# A nanobody against a PadR family transcriptional regulator

A surface that mixes exposed charge with nonpolar patches asks a binder to do two things at once: fit closely enough to displace water, and compensate the polar groups that lose that water. This site on a PadR family transcriptional regulator is such a surface. Its helices display tyrosines, small nonpolar side chains and arginines, and a neighbouring loop carries a run of further arginines. The binder is a nanobody (VHH) of 124 residues.

Target sequence: MTALAPRDLLILAVLADGPSHGYGIIKAVEDRSEHDVLLDPANLYRCLRRMSADGWIDEVEARTGDDRRRTYRITAKGRAILRHEARRLESLLRGLRPSLAGQKR

Starting binder: QVQLVESGGGLVQAGGSLKVSCAASGRIDDDYVLAWFRQAPGKEREFVSGIFASGFPLYADSVKGRFTISRDNTKNTVSLQMDSLKPEDTAVYYCAAVPFDKFDEDDADDMDYWGQGTQVTVSS

The two are predicted to dock like this:
């Protein structure tokens, strides 16, 4: 398992909070990253296709009525991937704290 | 309120090339995917190629490497250059437009706009 790109991590985190459509994912990723991570429609489409093929997300089945937008949700596999990455990042941050506090060697 | 008009279809020999184009009248939002679908006699419409406003292209596996899609946002046109044509490429080619978060290459029913189609015939 390789580390997740920041973009992939944020998309999974957004979907862990609840199902969302493409425009909602773009906005939530921008908000969560304080606008440091931007997604365009083509970039998001590629990420969602890859994550769906890997079984990390799937599409909510029914597009009915006036809301014909595609809606995605995180799967149990996707949650496991996200949880594993969160543990990895916490461990990384724990090791960085001495350096960030300006400790001298 | 938006009309899509295809042009450039015709008859060509196998191995040949053809370019189809689609012009849009009216406003198309920046978040639209422009796409080409095709329908052979007795078959359902199938996705051929699409292109995001950014210029990022999509291709069906059956046409990848042979077809090239391009988009000119200032002229509201999309074009499909079709090279190495095969008889199985014979179909009516339709231009379509849909917002990106409704776009599904496997589901033609969700397109907001369709053109009237242009016939492409590839003789063996």
């Amino acid at each position: 398992m390789t580390a997740l790109a920041p973009r992939d991590l944020l998309i999974l985190a957004v979907l862990a909070d609840g199902p969302s459509h493409g425009y909602g994912i773009i906005k939530a990723v921008e908000d969560r990253s304080e606008h440091d991570v931007l997604l365009d429609p083509a970039n998001l489409y590629r990420c969602l296709r890859r994550m769906s093929a890997d079984g990390w997300i799937d599409e909510v089945e029914a597009r009915t009525g006036d809301d014909r937008r595609r809606t995605y949700r995180i799967t149990a596999k996707g949650r496991a991937i996200l949880r594993h990455e969160a543990r990895r990042l916490e461990s990384l941050l724990r090791g960085l704290r001495p350096s960030l506090a300006g400790q001298k060697r | 309120q938006v009309q899509l008009v295809e042009s450039g279809g015709g008859l060509v020999q196998a191995g040949g090339s053809l370019k189809v184009s689609c012009a849009a009248s009216g406003r198309i939002d920046d978040d639209y995917v422009l796409a080409w679908f095709r329908q052979a006699p007795g078959k359902e419409r199938e996705f051929v190629s699409g292109i995001f406003a950014s210029g990022f292209p999509l291709y069906a596996d059956s046409v990848k490497g042979r077809f090239t899609i391009s988009r000119d946002n200032t002229k509201n046109t999309v074009s499909l250059q079709m090279d190495s044509l095969k008889p199985e490429d014979t179909a009516v080619y339709y231009c379509a437009a849909v917002p990106f978060d409704k776009f599904d290459e496997d589901d033609a029913d969700d397109m907001d706009y369709w053109g009237q189609g242009t016939q492409v015939t590839v003789s063996s």

Numbering runs sequentially along each chain and follows no antibody scheme. All structures and binding effects described here are computed estimates that experiments would have to confirm.

In the starting model, the binder's second complementarity-determining region (CDR2) lays F52, F56 and L58 against the target's helical stretch from P41 to R46. In CDR3, F100 reaches the patch around target Y23, and a largely acidic segment faces target R49, R63 and the loop from R68 to R70. Each round tests an edit against the template, meaning the best design so far.

## Round 1: K102→Q

According to the prediction, K102→Q makes the binder no better or worse at holding the target. The CDR3 lysine lies against target R68 and R69. Glutamine keeps those contacts, removes a positive charge and hydrogen-bonds to R68. Binder D110 trades its salt bridge with that arginine for a backbone hydrogen bond, while binder D112 takes up a bridge to it. These exchanges appear to cancel, and the starting design remains the template.

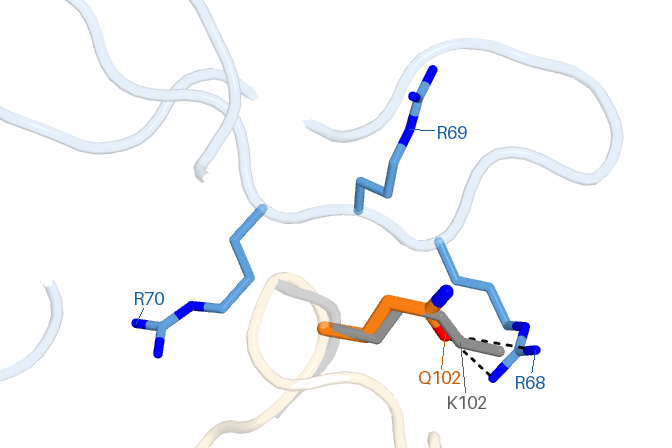
K102→Q beside target R68, R69 and R70, with the old side chain in gray, the new one in orange and target residues in blue. Dashes in these pictures mark polar contacts in a single prediction; the text goes by what most predictions agree on, which may be fewer bonds.

## Round 2: F52→E

As a variant of the template, F52→E is predicted to be a far weaker binder. The CDR2 phenylalanine covers target P41, A42 and Y45, a largely nonpolar surface. Glutamate would bring a charge that is costly to strip of water there, although the variant cannot be placed reliably enough to check this. F52 stays.

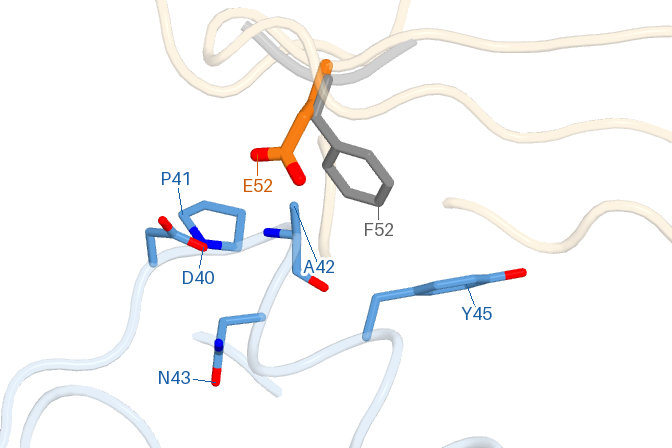
F52→E laid onto the template's pose, near target P41, A42 and Y45.

## Round 3: D101→G

The binder carrying D101→G falls far short of the template in modelled binding. This CDR3 aspartate rests against target R69, and its backbone hydrogen-bonds to the backbone of target R70. Glycine could in principle keep that bond, but the variant has no dependable bound structure. Lost side-chain contact and a more flexible loop are plausible causes, and the edit is dropped.

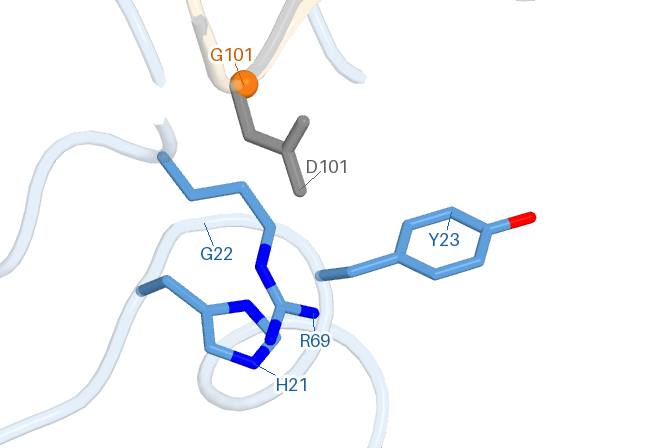
D101→G superimposed on the template's pose, with target H21, G22, Y23 and R69.

## Round 4: F100→H

As far as predicted binding goes, F100→H is highly detrimental. In the template, this CDR3 ring nestles among target G22, Y23, I26 and P41. With histidine, the binder's position becomes uncertain. The smaller, more polar ring is probably a poor substitute on so nonpolar a patch, and the template keeps F100.

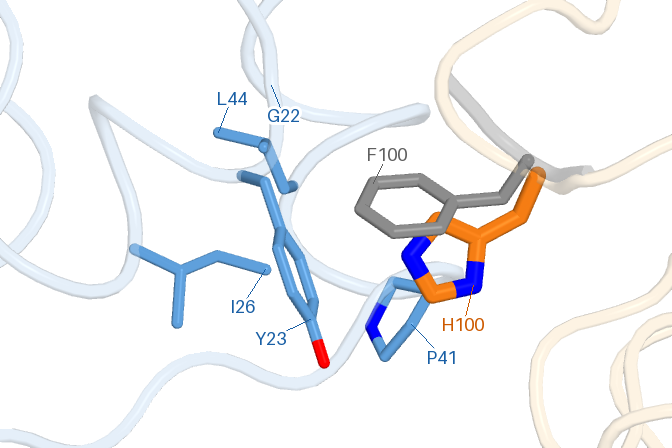
F100→H laid onto the template's pose, among target G22, Y23, I26, P41 and L44.

## Round 5: D101→E

D101→E makes computed binding stronger. Glutamate preserves the aspartate's contact with target R69 and the backbone pairing with target R70. It also reaches target G22 and Y23, touching both and hydrogen-bonding to their backbone. The extra methylene seems to deliver the carboxylate to the start of a helix, where free backbone NH groups commonly welcome an anion.

Elsewhere, binder D31 gains a hydrogen bond and close contact with target Y23, and binder D104 gains a salt bridge with target R49. The variant becomes the template.

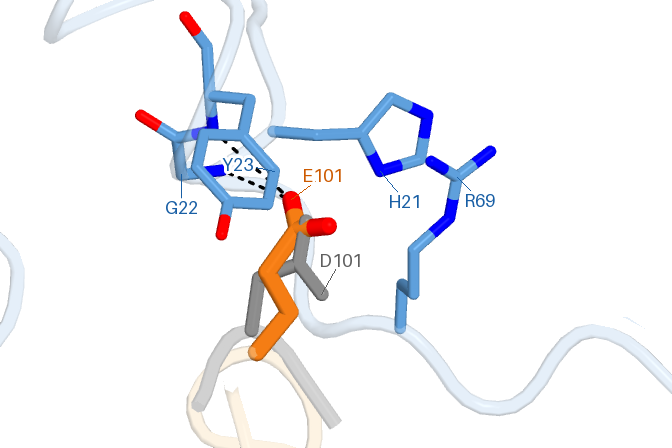
D101→E with target H21, G22, Y23 and R69.

## Round 6: L58→P

The expected effect of L58→P on binding is severely detrimental. The CDR2 leucine leans on target Y45, whereas the proline variant yields no trustworthy complex. Proline has less reach, lacks a backbone NH and restricts the chain's geometry, so it may both forfeit the contact and distort CDR2. L58 is retained.

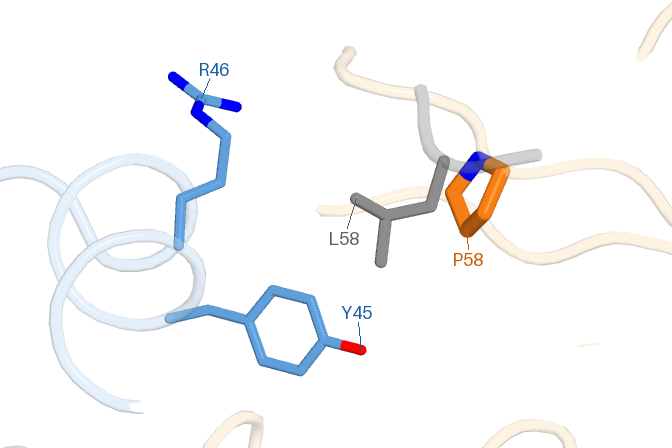
L58→P near target Y45 and R46.

## Round 7: K102→Q

On the template that now carries E101, the prediction is that K102→Q makes the binder better at holding the target. Here the lysine contacts only target R68. Glutamine keeps that contact, hydrogen-bonds to R68 and adds a backbone hydrogen bond to target R70. Binder D110 again swaps its R68 salt bridge for a backbone hydrogen bond, and this time both it and binder D107 form bridges to R70.

The same edit is neutral in round 1, which suggests that its value depends on how the neighbouring residue seats the loop. The template now carries D101→E/K102→Q.

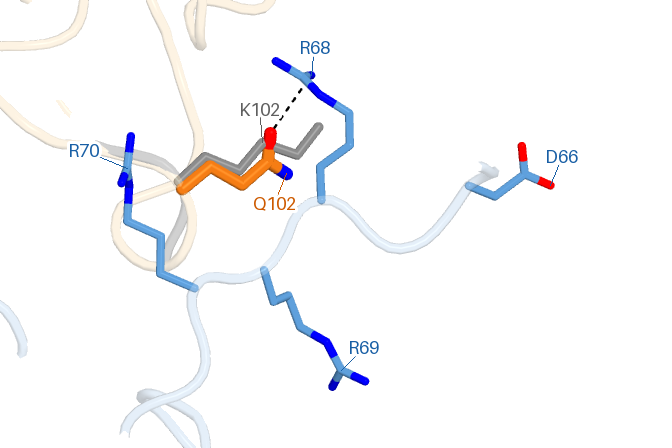
K102→Q with target D66, R68, R69 and R70.

## Round 8: D104→W

The D104→W variant is modelled as a much weaker binder than the template. The CDR3 aspartate forms salt bridges with target R49 and R70, although it also sits near the like charge of target E59. Tryptophan leaves the binding geometry unresolved. Losing the bridges and accommodating a bulky ring probably outweigh any relief from repulsion, and D104 stays.

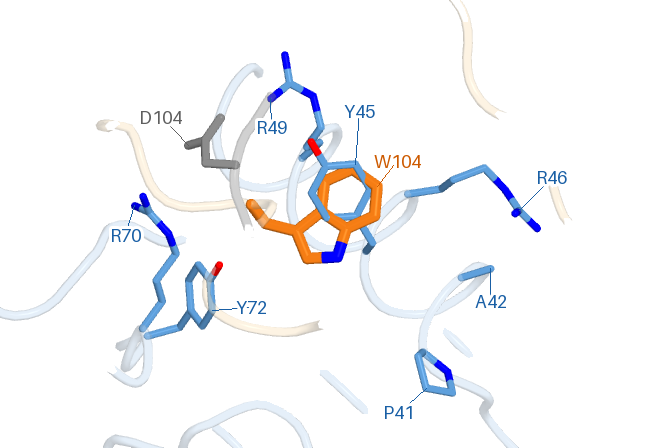
D104→W overlaid on the template's pose, with target residues including Y45, R49, R70 and Y72.

## Round 9: D31→F

With D31→F, the binder underperforms the template in predicted binding. This CDR1 position touches target Y23 with either side chain, and the changes in contact appear in CDR3. Binder E101 gains contact with target H21, the backbone hydrogen bond to target R70 passes from binder Q102 to F103, and binder D107 loses its R70 bridge. Binder D104 is also no longer close to target E59. This mixture does not clearly explain the decline, and the edit is not kept.

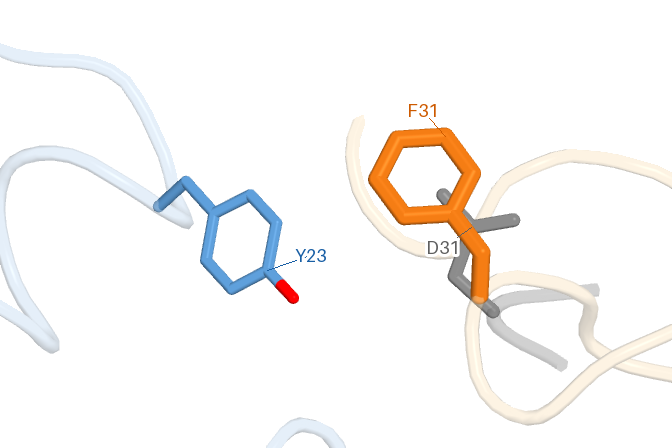
D31→F beside target Y23.

## Round 10: F100→I

For computed binding, F100→I is strongly detrimental. The phenylalanine spans target G22, Y23, I26 and P41, and no reliable arrangement emerges for its replacement. Isoleucine is nonpolar but branched, while the histidine of round 4 is flat but polar. Together they suggest that this patch needs a side chain that is broad, flat and nonpolar at once. F100 remains.

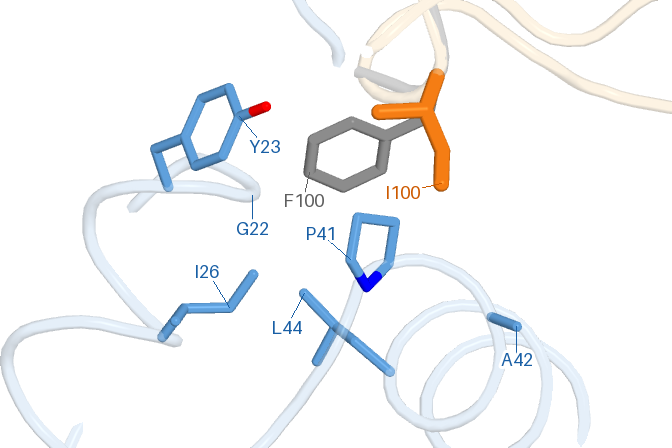
F100→I laid onto the template's pose, with target G22, Y23, I26, P41, A42 and L44.

## Round 11: E105→G

E105→G makes predicted binding far weaker. In the template, this CDR3 glutamate hydrogen-bonds to target Y45 through both side chain and backbone, and lies along target R49 in a salt bridge. The glycine variant cannot be positioned with confidence. It necessarily gives up the side-chain interactions and may also loosen the loop, and the template keeps E105.

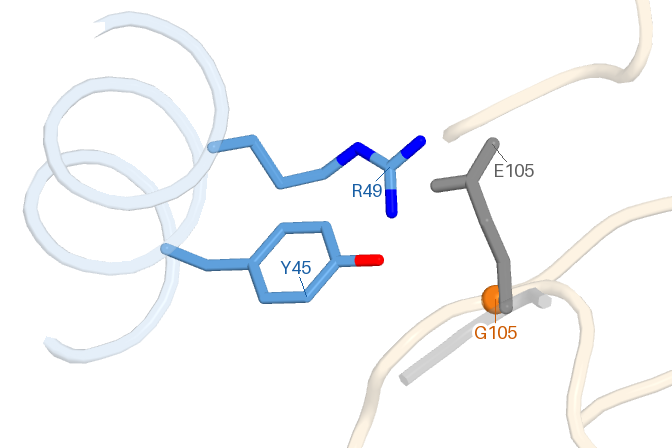
E105→G superimposed on the template's pose, beside target Y45 and R49.

## Round 12: F52→H

The modelled effect of F52→H on binding is very unfavorable. Histidine keeps a ring at the position facing target P41, A42 and Y45, yet no well-defined complex results. Aromatic character alone appears insufficient, perhaps because the ring nitrogens lack partners on this surface. The edit is dropped.

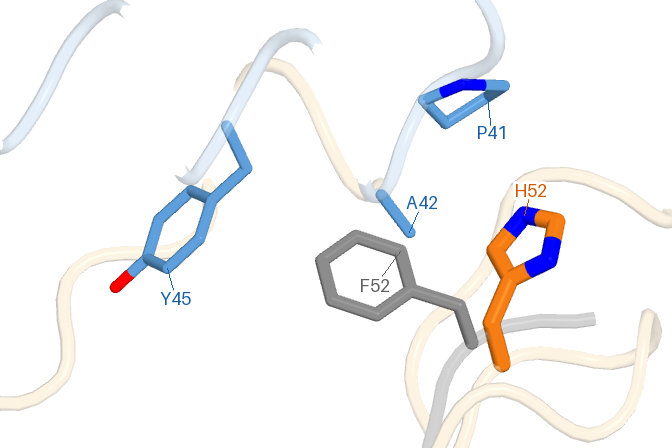
F52→H overlaid on the template's pose, with target P41, A42 and Y45.

## Round 13: D31→I

According to the prediction, D31→I makes the binder much worse at holding the target. The CDR1 aspartate touches target Y23, while the isoleucine variant's contacts cannot be assigned reliably. Both nonpolar replacements lose ground, so the position may prefer a small polar group that can hydrogen-bond to the tyrosine, as it does in round 5. D31 stays.

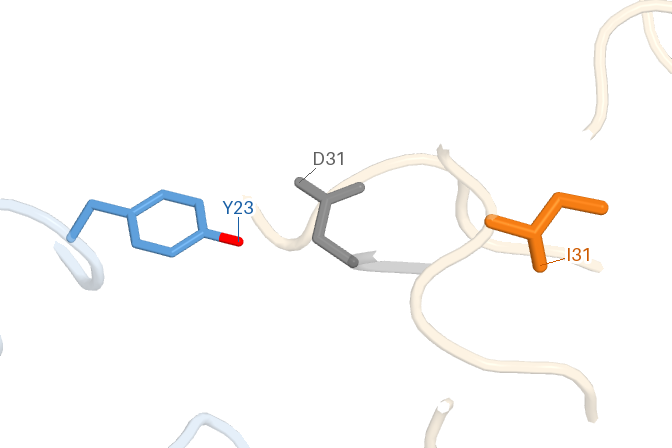
D31→I laid onto the template's pose, next to target Y23.

## Round 14: F56→M

As a variant of the template, F56→M is expected to be about as effective a binder. The CDR2 phenylalanine contacts target A42 and R46, and methionine keeps only the A42 contact. Neither the ring nor its contact with the arginine therefore seems essential. With no clear gain, the template retains F56.

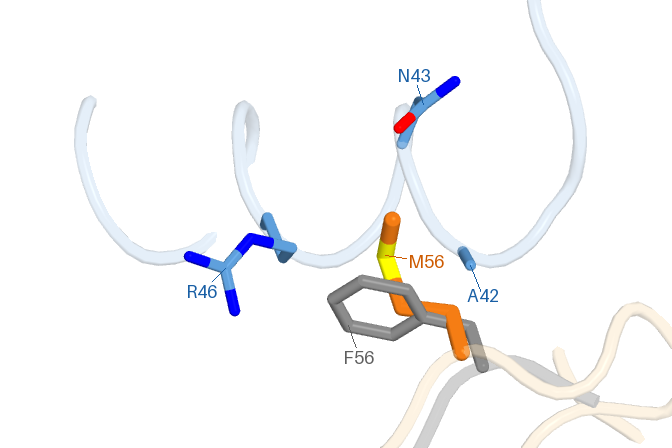
F56→M with target A42, N43 and R46.

## Round 15: F52→Y

The binder carrying F52→Y greatly underperforms the template in computed binding. Tyrosine adds only a hydroxyl to the ring that covers target P41, A42 and Y45, but the model no longer settles on a bound position. The hydroxyl may lack room, or may be buried without a hydrogen-bond partner. The template is unchanged.

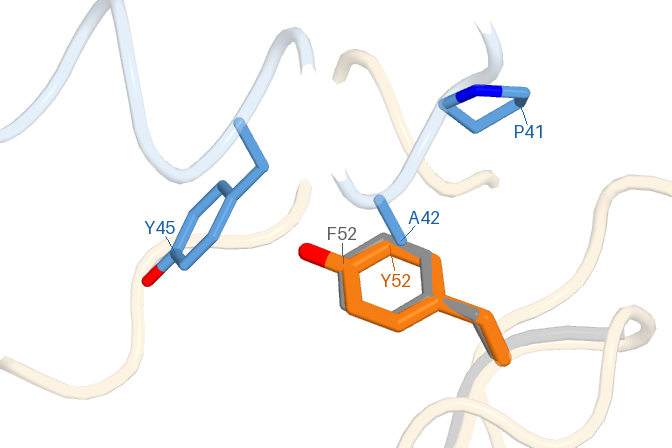
F52→Y superimposed on the template's pose, near target P41, A42 and Y45.

## Round 16: F52→I

As far as modelled binding goes, F52→I is severely detrimental. Isoleucine offers target P41, A42 and Y45 a purely nonpolar side chain, and still the complex is uncertain. Polarity alone thus cannot explain the losses at this position. The glutamate, histidine, tyrosine and isoleucine results together point to a need for both the shape and the nonpolar character of F52, which stays.

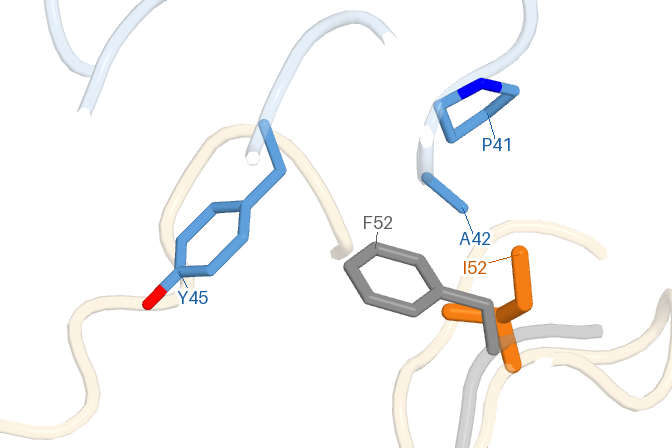
F52→I laid onto the template's pose, facing target P41, A42 and Y45.

## Round 17: E105→I

E105→I makes expected binding much weaker. Unlike glycine, isoleucine supplies bulk, but it can reproduce neither the salt bridge to target R49 nor the side-chain hydrogen bond to target Y45. Neither variant gives a dependable complex, which implicates the missing carboxylate more than loop flexibility alone. E105 is retained.

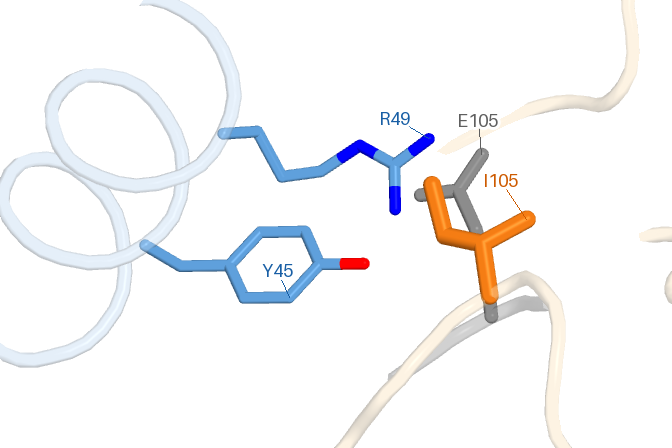
E105→I overlaid on the template's pose, with target Y45 and R49.

## Round 18: D110→S

The predicted effect of D110→S on binding is favorable. The CDR3 aspartate has a backbone hydrogen bond to target R68 and a salt bridge with target R70, whereas serine only grazes R68. Binder D109 takes over the backbone bond to R68, and the one to R70 moves from binder Q102 to F103. Salt bridges from binder D104 to target R49 and from binder D107 to R70 also disappear.

The contacts do not readily explain the gain. One possibility is that removing a charge from a crowded acidic segment lets the loop sit more comfortably. The edit joins the template.

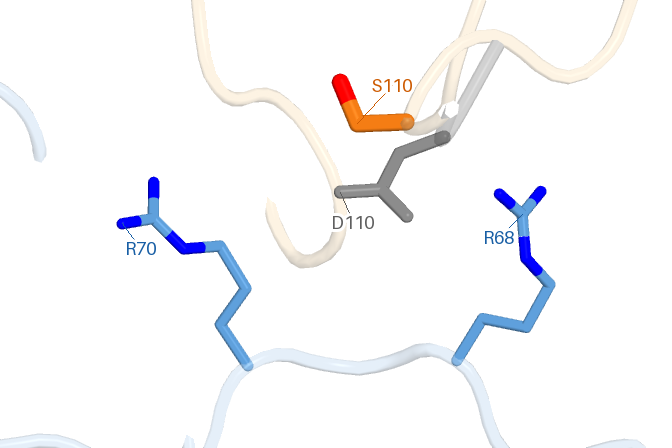
D110→S beside target R68 and R70.

## Round 19: D104→Y

The prediction is that D104→Y leaves the binder far worse at holding the target. Tyrosine still lies against target R70 and gains a hydrogen bond to target E59, but the aspartate's salt bridge with R70 is gone. Next door, binder E105 loses its backbone hydrogen bond to target Y45 and its close fit against target R49. As with tryptophan, lost charge and added bulk are the likely causes, and the edit is dropped.

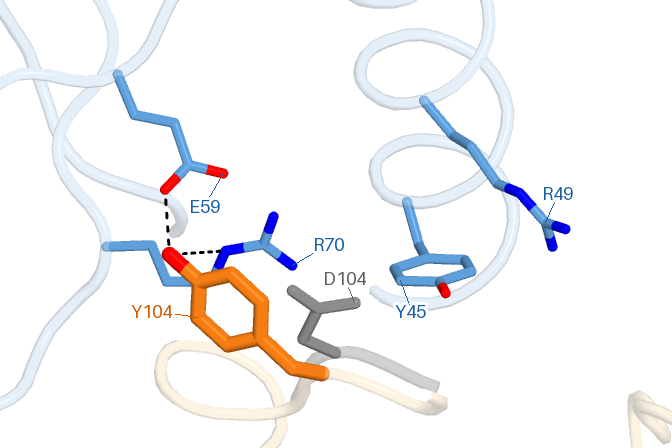
D104→Y with target Y45, R49, E59 and R70.

## The final design: D101→E/K102→Q/D110→S

The best design overall carries D101→E/K102→Q/D110→S, all in CDR3. It is predicted to bind far better than the starting design, and its interface is modelled with confidence.

Final binder: QVQLVESGGGLVQAGGSLKVSCAASGRIDDDYVLAWFRQAPGKEREFVSGIFASGFPLYADSVKGRFTISRDNTKNTVSLQMDSLKPEDTAVYYCAAVPFEQFDEDDADSMDYWGQGTQVTVSS

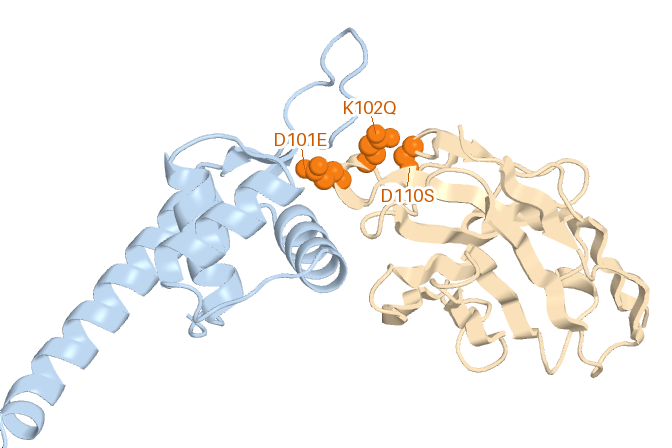
The whole final complex, with the target in pale blue, the binder in pale orange and the side chains of D101→E/K102→Q/D110→S as orange spheres.

## What this target asks of a binder

Against the target's helices, the predictions favor phenylalanine at binder positions 52 and 100. The first covers target P41, A42 and Y45, and the second covers target G22, Y23, I26 and P41. Every replacement tried at either position is strongly disfavored. Leucine is much preferred to proline at binder position 58, while position 56 accepts methionine about as well as phenylalanine.

The predictions also favor carboxylates in particular places. Glutamate at binder position 101 reaches the backbone of target G22 and Y23 and, in the final model, hydrogen-bonds to target H21, while its own backbone pairs with target R70. Binder D104 bridges to R70, binder E105 engages target Y45 and R49, and binder D31 meets target Y23.

An arginine-rich site does not, however, reward every acid. Serine is favored over aspartate at binder position 110, with binder D106 and D112 bridging to target R49 and R68, respectively, in the final model. Neutral glutamine is favored over lysine at binder position 102 once E101 is present. Besides changes to F52 and F100, the computed results argue against proline at binder position 58, glycine at 101 or 105, and bulky uncharged side chains in place of the acids at 31, 104 and 105.